# Substitutions in a nanobody directed at the HsaB reductase

The target was HsaB, the reductase subunit of a flavin-dependent monooxygenase from Streptomyces.

Target sequence: MAVGPEAFREFFGSVPTAVAVVTTVGPDGRPLGFTCNAFCSVSLDPALLLVSVDEGSRTLPAVLGSEAFALHLLSAEGGEKLARTFAGRSDWKFDGVAWRRGETVPDCPVLLDGVLAHVECTLERSILAGDHRLLIGRMEQVRMREETRPLLYRRGAFGAWGAAVAETAARP

Starting nanobody: QVQLQESGGGLVQAGGSLRLSCAASGSNVEDDVVGWYRQAPGKQREFVAISLRLSTEYAGSVKGRFTISRDNAKNTVYLQMNSLEPEDTAVYYCNVRTNYGKYWGQGTQVTVSA

A model of the two together, with the target as the first chain:
């Protein structure tokens, strides 16, 4: 018997994840983006990451068309609002969101608030895998921002990374 | 190895229609990301349309006038172009992305006369 949707969701729901927003540019320069918790490192040399995207994503065609995206790691401070905004299906996701154009070509929106780090990528490859598409991104520019706690997600709830025991324990 | 052959280009008067075809071999277009791009003389190649299994996207300049589609039984991708304008004059290229690479056709000329 194949694993059903309930078992699948229960298994992955138990995994705490960081939360990101992926942005891209549409064919007419329109900013687009979506919330994602399915990403990881792939390779150090060349520097590659992946993002797993639902094949039905309204943003996916734009990533494929522009061959570029930016991935933003959300902070616990201010990131939850971004995560909820970009998880929705509104056509107005960027209204009221502070952003600028990125530094790479093609340039993608770079979110200014609620983000602890971002990376601008060019699309290296896309791989159809079941009902999702794996986007392999070549990391062109990484910006680490102020040191903040990452936004976490588990079992349908947002949270924050607690103070690391080793980090806080090392202070007398 | 993936091979793509475009056809259906030609000369048409403004307001007219053309249907471009892209016959593919060496891949299954049903599973592929398929698209159309165009390049006018002296300009960079520009995005026209892209189709996945569940979604499409069009350049703003062609939305509502052009329709990308595919016939999986014939392993063929189409671009239906309606209400053509002189600004649509370009070489049109078929594009297919598989899990292993990105492939282009040789292009087909579309010329729209005033």
């Amino acid at each position: 018997m194949a694993v059903g949707p309930e078992a699948f969701r229960e298994f992955f729901g138990s995994v705490p994840t960081a939360v990101a927003v992926v942005t891209t540019v549409g064919p007419d320069g329109r900013p687009l983006g979506f919330t994602c918790n399915a990403f990881c490192s792939v390779s150090l040399d060349p520097a590659l990451l992946l993002v797993s995207v639902d094949e039905g994503s309204r943003t996916l065609p734009a990533v494929l068309g522009s061959e570029a995206f930016a991935l933003h790691l959300l902070s616990a401070e201010g990131g939850e609002k971004l995560a909820r905004t970009f998880a929705g299906r509104s056509d107005w996701k960027f209204d009221g969101v502070a952003w600028r154009r990125g530094e790479t070509v093609p340039d993608c929106p770079v979110l200014l608030d609620g983000v602890l780090a971002h990376v601008e990528c060019t699309l290296e490859r896309s791989i159809l895998a079941g009902d999702h598409r794996l986007l392999i991104g070549r990391m062109e520019q990484v910006r680490m921002r102020e040191e903040t706690r990452p936004l976490l997600y588990r079992r349908g709830a947002f949270g924050a990374w607690g103070a690391a025991v080793a980090e806080t324990a090392a202070r007398p | 190895q993936v091979q793509l052959q475009e056809s259906g280009g030609g000369l048409v008067q403004a307001g007219g229609s053309l249907r471009l075809s892209c016959a593919a071999s060496g891949s299954n277009v049903e599973d592929d990301v398929v698209g159309w791009y165009r390049q006018a003389p002296g300009k960079q190649r520009e995005f026209v349309a892209i189709s996945l299994r569940l979604s499409t996207e069009y350049a703003g300049s062609v939305k509502g006038r052009f329709t990308i589609s595919r016939d999986n039984a014939k392993n063929t991708v189409y671009l239906q172009m309606n209400s053509l304008e002189p600004e649509d004059t370009a070489v049109y290229y078929c594009n297919v992305r598989t899990n292993y690479g990105k492939y282009w056709g040789q292009g087909t000329q579309v010329t729209v006369s005033a």

Numbering runs sequentially along each chain, not by an antibody scheme. All structures and binding effects were computed rather than measured.

The site centered on a target helix bearing Pro61, Leu64 and Gly65, with Glu55 through Arg58 in the preceding loop and Glu67 just beyond. Nearby lay the Pro27 loop and a strand running from Leu123 to Leu128. The nanobody's CDR2 covered the helix, its CDR3 reached Glu67 and the strand, and its framework met the Pro27 loop. Each variant was compared with its parent, the best design up to that point.

## Arginine 53 to tyrosine and asparagine 99 to aspartate

This variant underperformed badly in silico. In the parent, CDR2's Arg53 lay against target Leu128, while CDR3's Asn99 hydrogen-bonded to that leucine's backbone. Aspartate lacks asparagine's donor group, which may have mattered, but the variant could not be placed reliably and neither substitution could be singled out.

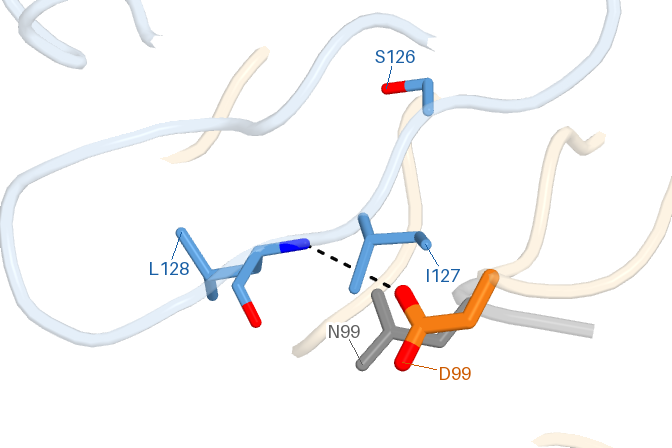
Asparagine 99 to aspartate, with the old side chain in gray, the new one in orange and target Ser126, Ile127 and Leu128 in blue. The close-ups each come from a single predicted structure, whose polar contacts are dashed; a bond that most other predictions lack is treated as absent in the text.

## Serine 55 to phenylalanine and threonine 56 to leucine

The calculation disfavored this CDR2 pair. Phenylalanine kept serine's contact with target Pro61 and spread onto Gly56 through Arg58, whereas leucine found no stable partner. Binder Asp31, Ile50 and Leu54 all lost packing, perhaps outweighing the local gain.

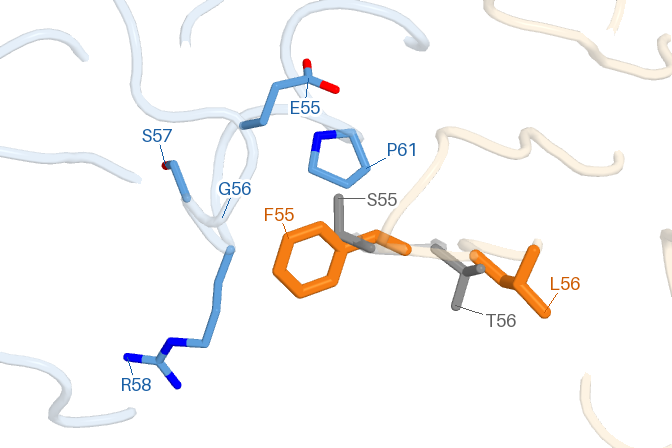
Serine 55 to phenylalanine and threonine 56 to leucine, beside target Glu55 through Arg58 and Pro61.

## Leucine 54 to threonine

Predicted affinity rose, and this variant became the parent. Leucine had pressed against target Glu55 and Gly56, which threonine only grazed, and binder Asp31 gained a backbone hydrogen bond to target Arg133. A small polar CDR2 side chain may suit this polar loop better than a hydrophobic one.

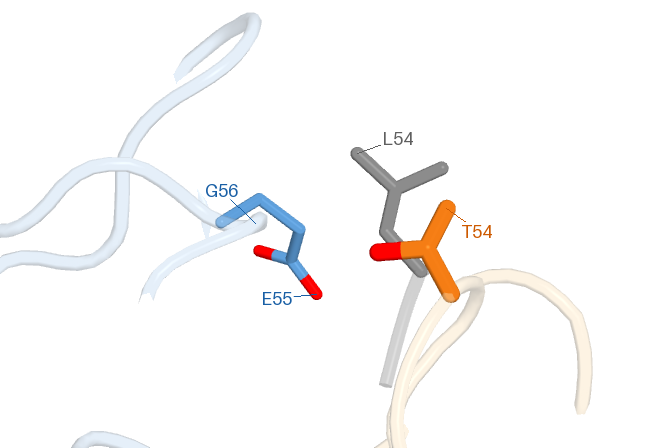
Leucine 54 to threonine, beside target Glu55 and Gly56.

## Serine 55 to arginine and lysine 102 to phenylalanine

Together these substitutions were predicted to impair binding severely. The parent's Ser55 had only skimmed the target, but CDR3's Lys102 had formed a salt bridge with target Glu67, which phenylalanine cannot do. The modelled complex was too uncertain to show new contacts.

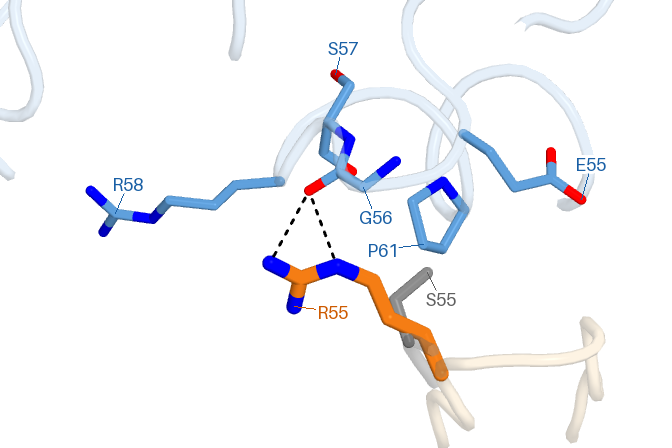
Serine 55 to arginine, near target Glu55 through Arg58 and Pro61.

## Arginine 53 to serine

This substitution was expected to reduce affinity. Arginine's packing against target Leu128 gave way to a faint contact with target Glu55, and binder Asp31 lost its bond to Arg133. Serine was probably too short to reach the strand.

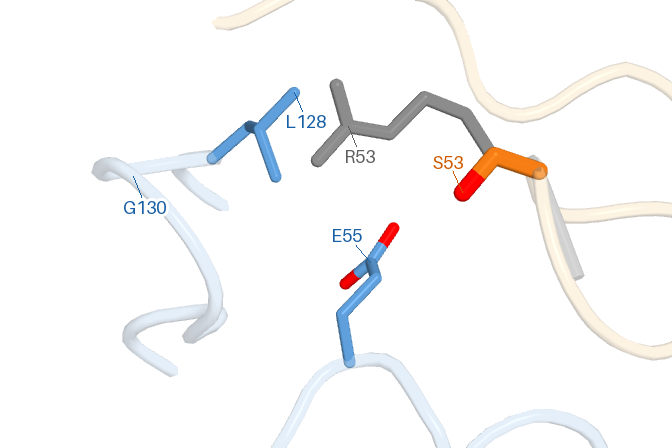
Arginine 53 to serine, with target Glu55, Leu128 and Gly130.

## Threonine 56 to proline

Predicted affinity fell sharply. Threonine had merely brushed target Pro61 and proline made no lasting contact, so the contacts did not explain the penalty. Proline restricts the backbone and removes an amide hydrogen, which may have strained CDR2.

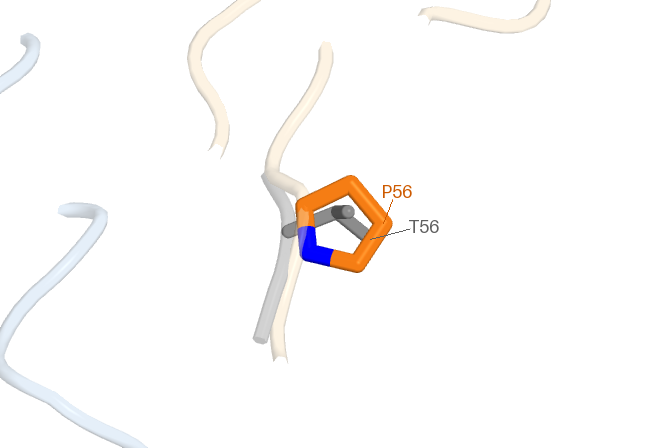
Threonine 56 to proline, with no target residue close enough to draw.

## Lysine 102 to phenylalanine

On its own, this substitution was strongly disfavored by the calculation. The salt bridge to target Glu67 became a glancing contact, and binder Arg97 lost its hydrogen bond to the backbone of target Leu64. Here the ring apparently offered little in return for the lost charge pair.

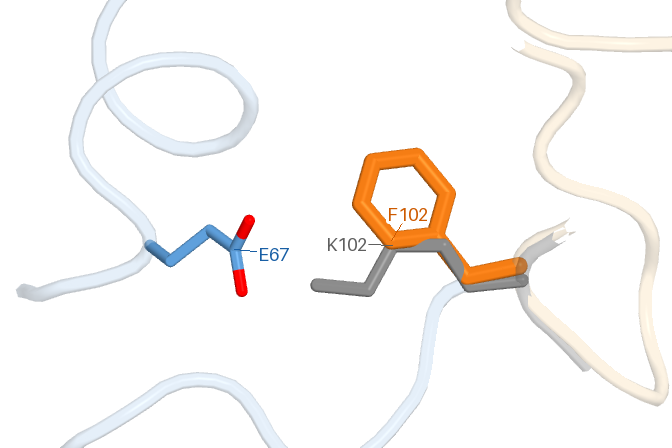
Lysine 102 to phenylalanine, beside target Glu67.

## Aspartate 31 to asparagine and threonine 56 to glutamate

Predicted binding was essentially unchanged, and the parent was retained. In CDR1, asparagine preserved the packing against target Leu128 and the backbone bond to Arg133, suggesting that neither needed a negative charge. Glutamate, like threonine, scarcely reached target Pro61.

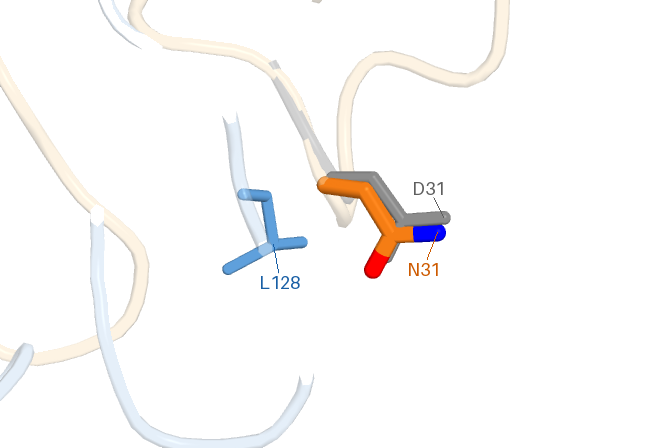
Aspartate 31 to asparagine, beside target Leu128.

## Glutamate 57 to methionine and arginine 97 to lysine

This variant outperformed the parent in silico and replaced it. In CDR2, methionine kept the contacts with target Pro27 and Pro61 and added Ala62, a nonpolar patch plausibly better matched by an uncharged side chain. In CDR3, lysine retained arginine's bonds to target Glu67 and the Leu64 backbone while adding packing against Leu64 and Leu123.

Binder Tyr37 and Lys102 also gained hydrogen bonds to the target backbone, at Gly65 and Leu123 respectively. Neither substitution was tested alone, so the credit belonged to the pair.

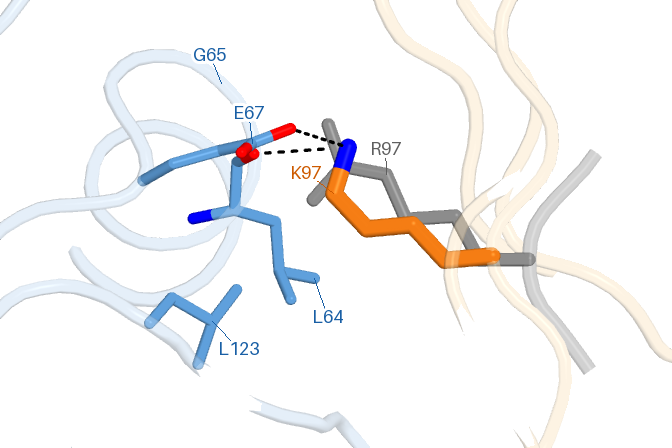
Arginine 97 to lysine, with target Leu64, Gly65, Glu67 and Leu123.

## Lysine 102 to phenylalanine, alongside Met57 and Lys97

In the new parent, this substitution was predicted to impair binding greatly. Lysine's bonds to target Glu67 and Leu123 disappeared, and the ring only grazed Gly65. The nanobody shifted, loosening the hold of its Tyr37, Phe47 and Ile50 on the target helix.

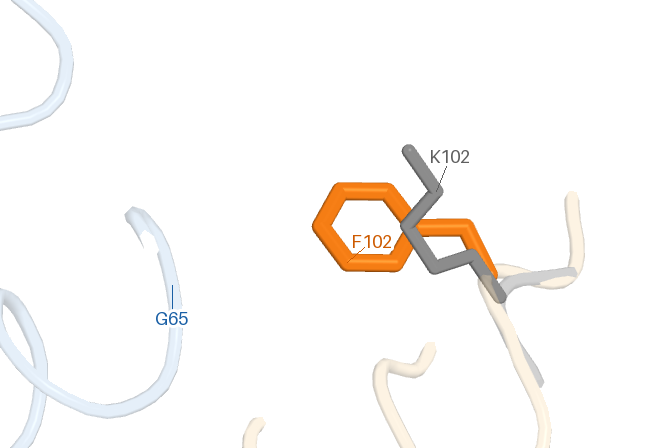
Lysine 102 to phenylalanine near target Gly65, with the old binder superimposed on the new pose.

## Valine 29 to isoleucine

The calculation showed no clear preference, so valine stayed. Neither side chain engaged the target consistently from this CDR1 position, although binder Lys102 lost some packing against target Glu67.

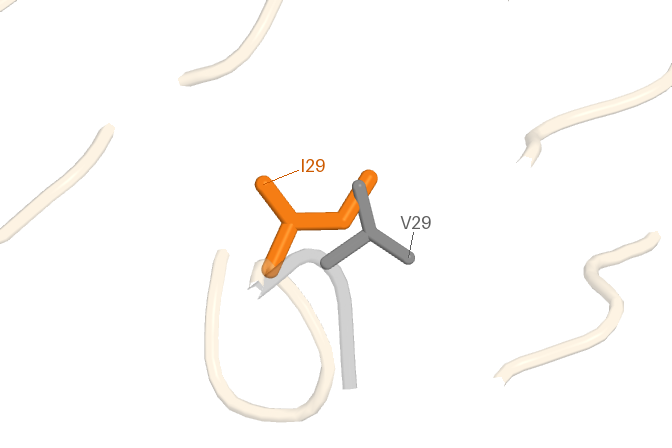
Valine 29 to isoleucine, with no target residue near enough to show.

## Aspartate 31 to proline and valine 33 to tryptophan

Predicted affinity dropped steeply with this CDR1 pair. Asp31 had been marginal to the interface, whereas Val33 sat against target Leu64 and Arg133. Tryptophan may have crowded that space, or proline distorted the loop, but no dependable arrangement emerged to support either idea.

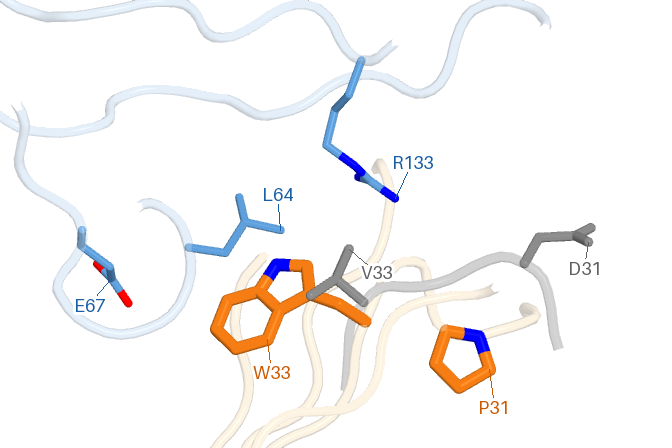
Valine 33 to tryptophan and aspartate 31 to proline, with target Leu64, Glu67 and Arg133.

## Isoleucine 50 to methionine

The variant underperformed by a wide margin in silico. Isoleucine in CDR2 had rested on target Pro61 and Leu64, and methionine traded Leu64 for Pro27 as the nanobody moved. Binder Asn99 gained strand contacts, but Tyr37, Phe47 and Met57 lost helix contacts. The compact, branched isoleucine probably helped seat the nanobody on the helix.

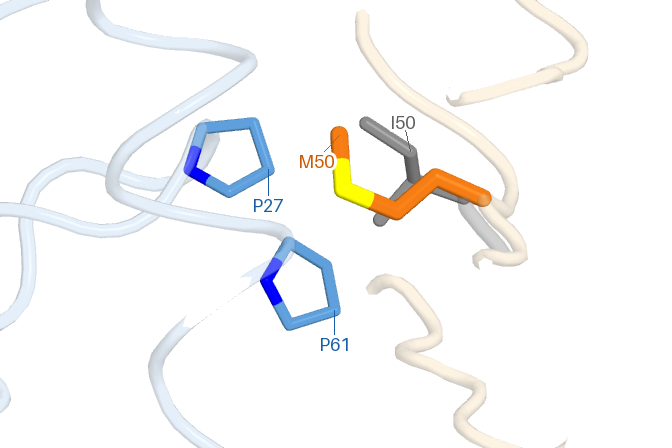
Isoleucine 50 to methionine near target Pro27 and Pro61, with the old binder superimposed on the new pose.

## Threonine 54 to lysine

This change was expected to reduce affinity substantially. Lysine lay more firmly against target Glu55 than threonine had, yet formed no salt bridge. The nanobody shifted, and its Tyr37, Phe47 and Ile50 lost helix contacts. Despite the complementary charge, a long side chain seemed to fit poorly here.

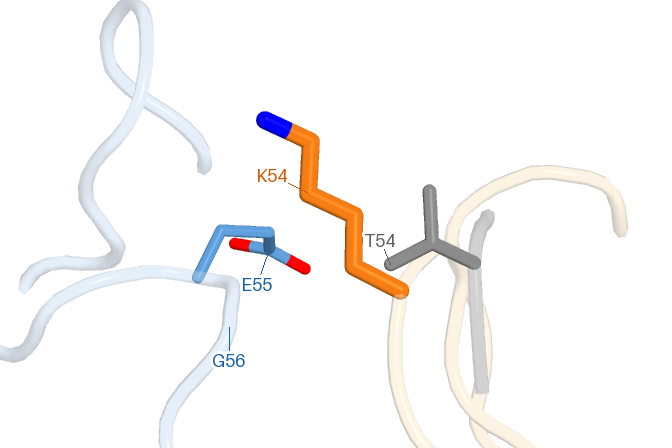
Threonine 54 to lysine, beside target Glu55 and Gly56.

## Aspartate 31 to glutamate and methionine 57 to leucine

Predicted affinity held level, and neither substitution was carried forward. Leucine reproduced methionine's contacts with target Pro27, Pro61 and Ala62, suggesting that either hydrophobic residue could serve. Glutamate gave up only a tenuous contact with target Leu128.

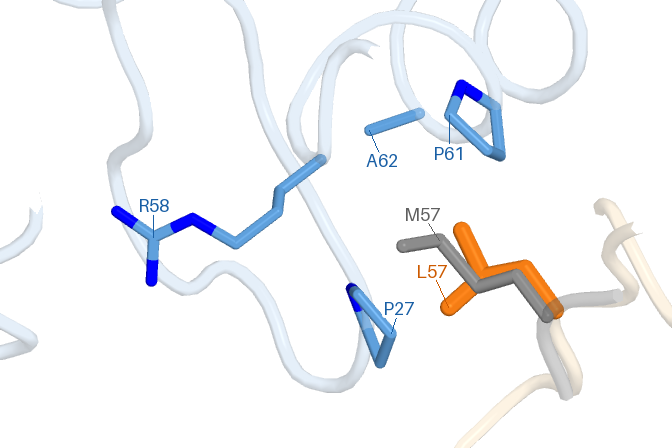
Methionine 57 to leucine, with target Pro27, Arg58, Pro61 and Ala62.

## Serine 55 to arginine and lysine 102 to phenylalanine, alongside Met57 and Lys97

The calculation favored this variant, which became the parent. Where serine had hardly met target Pro61, arginine lay along Arg58 and Pro61 and hydrogen-bonded to the backbone of target Gly56 and Ser57. Phenylalanine surrendered lysine's polar bonds but settled against target Glu67 and Leu123 through Ser126. Binder Thr54 gained a bond to the backbone of target Glu55, and binder Ala59 replaced Met57 against Pro27.

Phe102 alone had been heavily disfavored in the same parent, so Arg55 made the difference, perhaps by steadying a pose in which the ring could reach the strand. The same pair had also been disfavored before Met57 and Lys97 arrived. Its value therefore depended on the surrounding sequence.

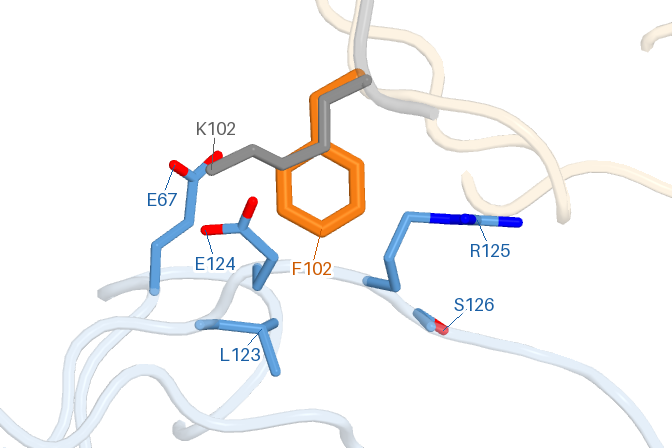
Lysine 102 to phenylalanine, with target Glu67 and Leu123 through Ser126.

## Threonine 54 to isoleucine and phenylalanine 102 to tryptophan

These substitutions were predicted to impair binding and were not kept. Isoleucine contacted target Glu55 and Gly56 but lost threonine's hydrogen bond, while tryptophan, despite its size, missed target Ser126. CDR1 gained contacts, but binder Arg55 lost its bond to target Ser57. Either substitution could have been responsible.

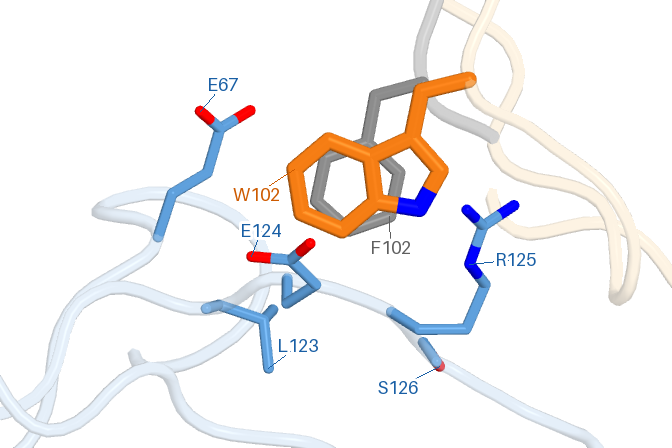
Phenylalanine 102 to tryptophan, with target Glu67 and Leu123 through Ser126.

## The final design

The best design combined leucine 54 to threonine, serine 55 to arginine, glutamate 57 to methionine, arginine 97 to lysine and lysine 102 to phenylalanine. It far outperformed the starting nanobody in silico, and its interface was predicted with confidence.

Final sequence: QVQLQESGGGLVQAGGSLRLSCAASGSNVEDDVVGWYRQAPGKQREFVAISLRTRTMYAGSVKGRFTISRDNAKNTVYLQMNSLEPEDTAVYYCNVKTNYGFYWGQGTQVTVSA

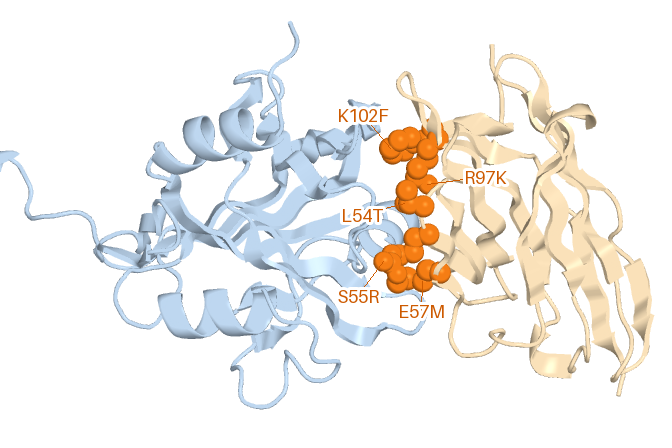
The final complex, with the target in pale blue, the binder in pale orange and the substituted side chains as orange spheres.

## What the target wanted from a binder

The predictions favored a hydrophobic seat on the target helix, built from binder Val33, Phe47, Ile50, Leu52 and methionine or leucine at 57. Around it, binder Tyr37, Asn99, a small polar Thr54 and a long Arg55 hydrogen-bonded to the target backbone, while a positive residue at 97 paired with target Glu67. Position 102 was better left as lysine unless Arg55, Met57 and Lys97 accompanied phenylalanine. Binder positions 29 and 31 tolerated conservative changes.

The calculations argued against serine at binder position 53, lysine at 54, methionine at 50 and proline at 56, and against proline at 31 combined with tryptophan at 33. New contacts at the edge of the site did not compensate when the nanobody slipped from its seat on the helix.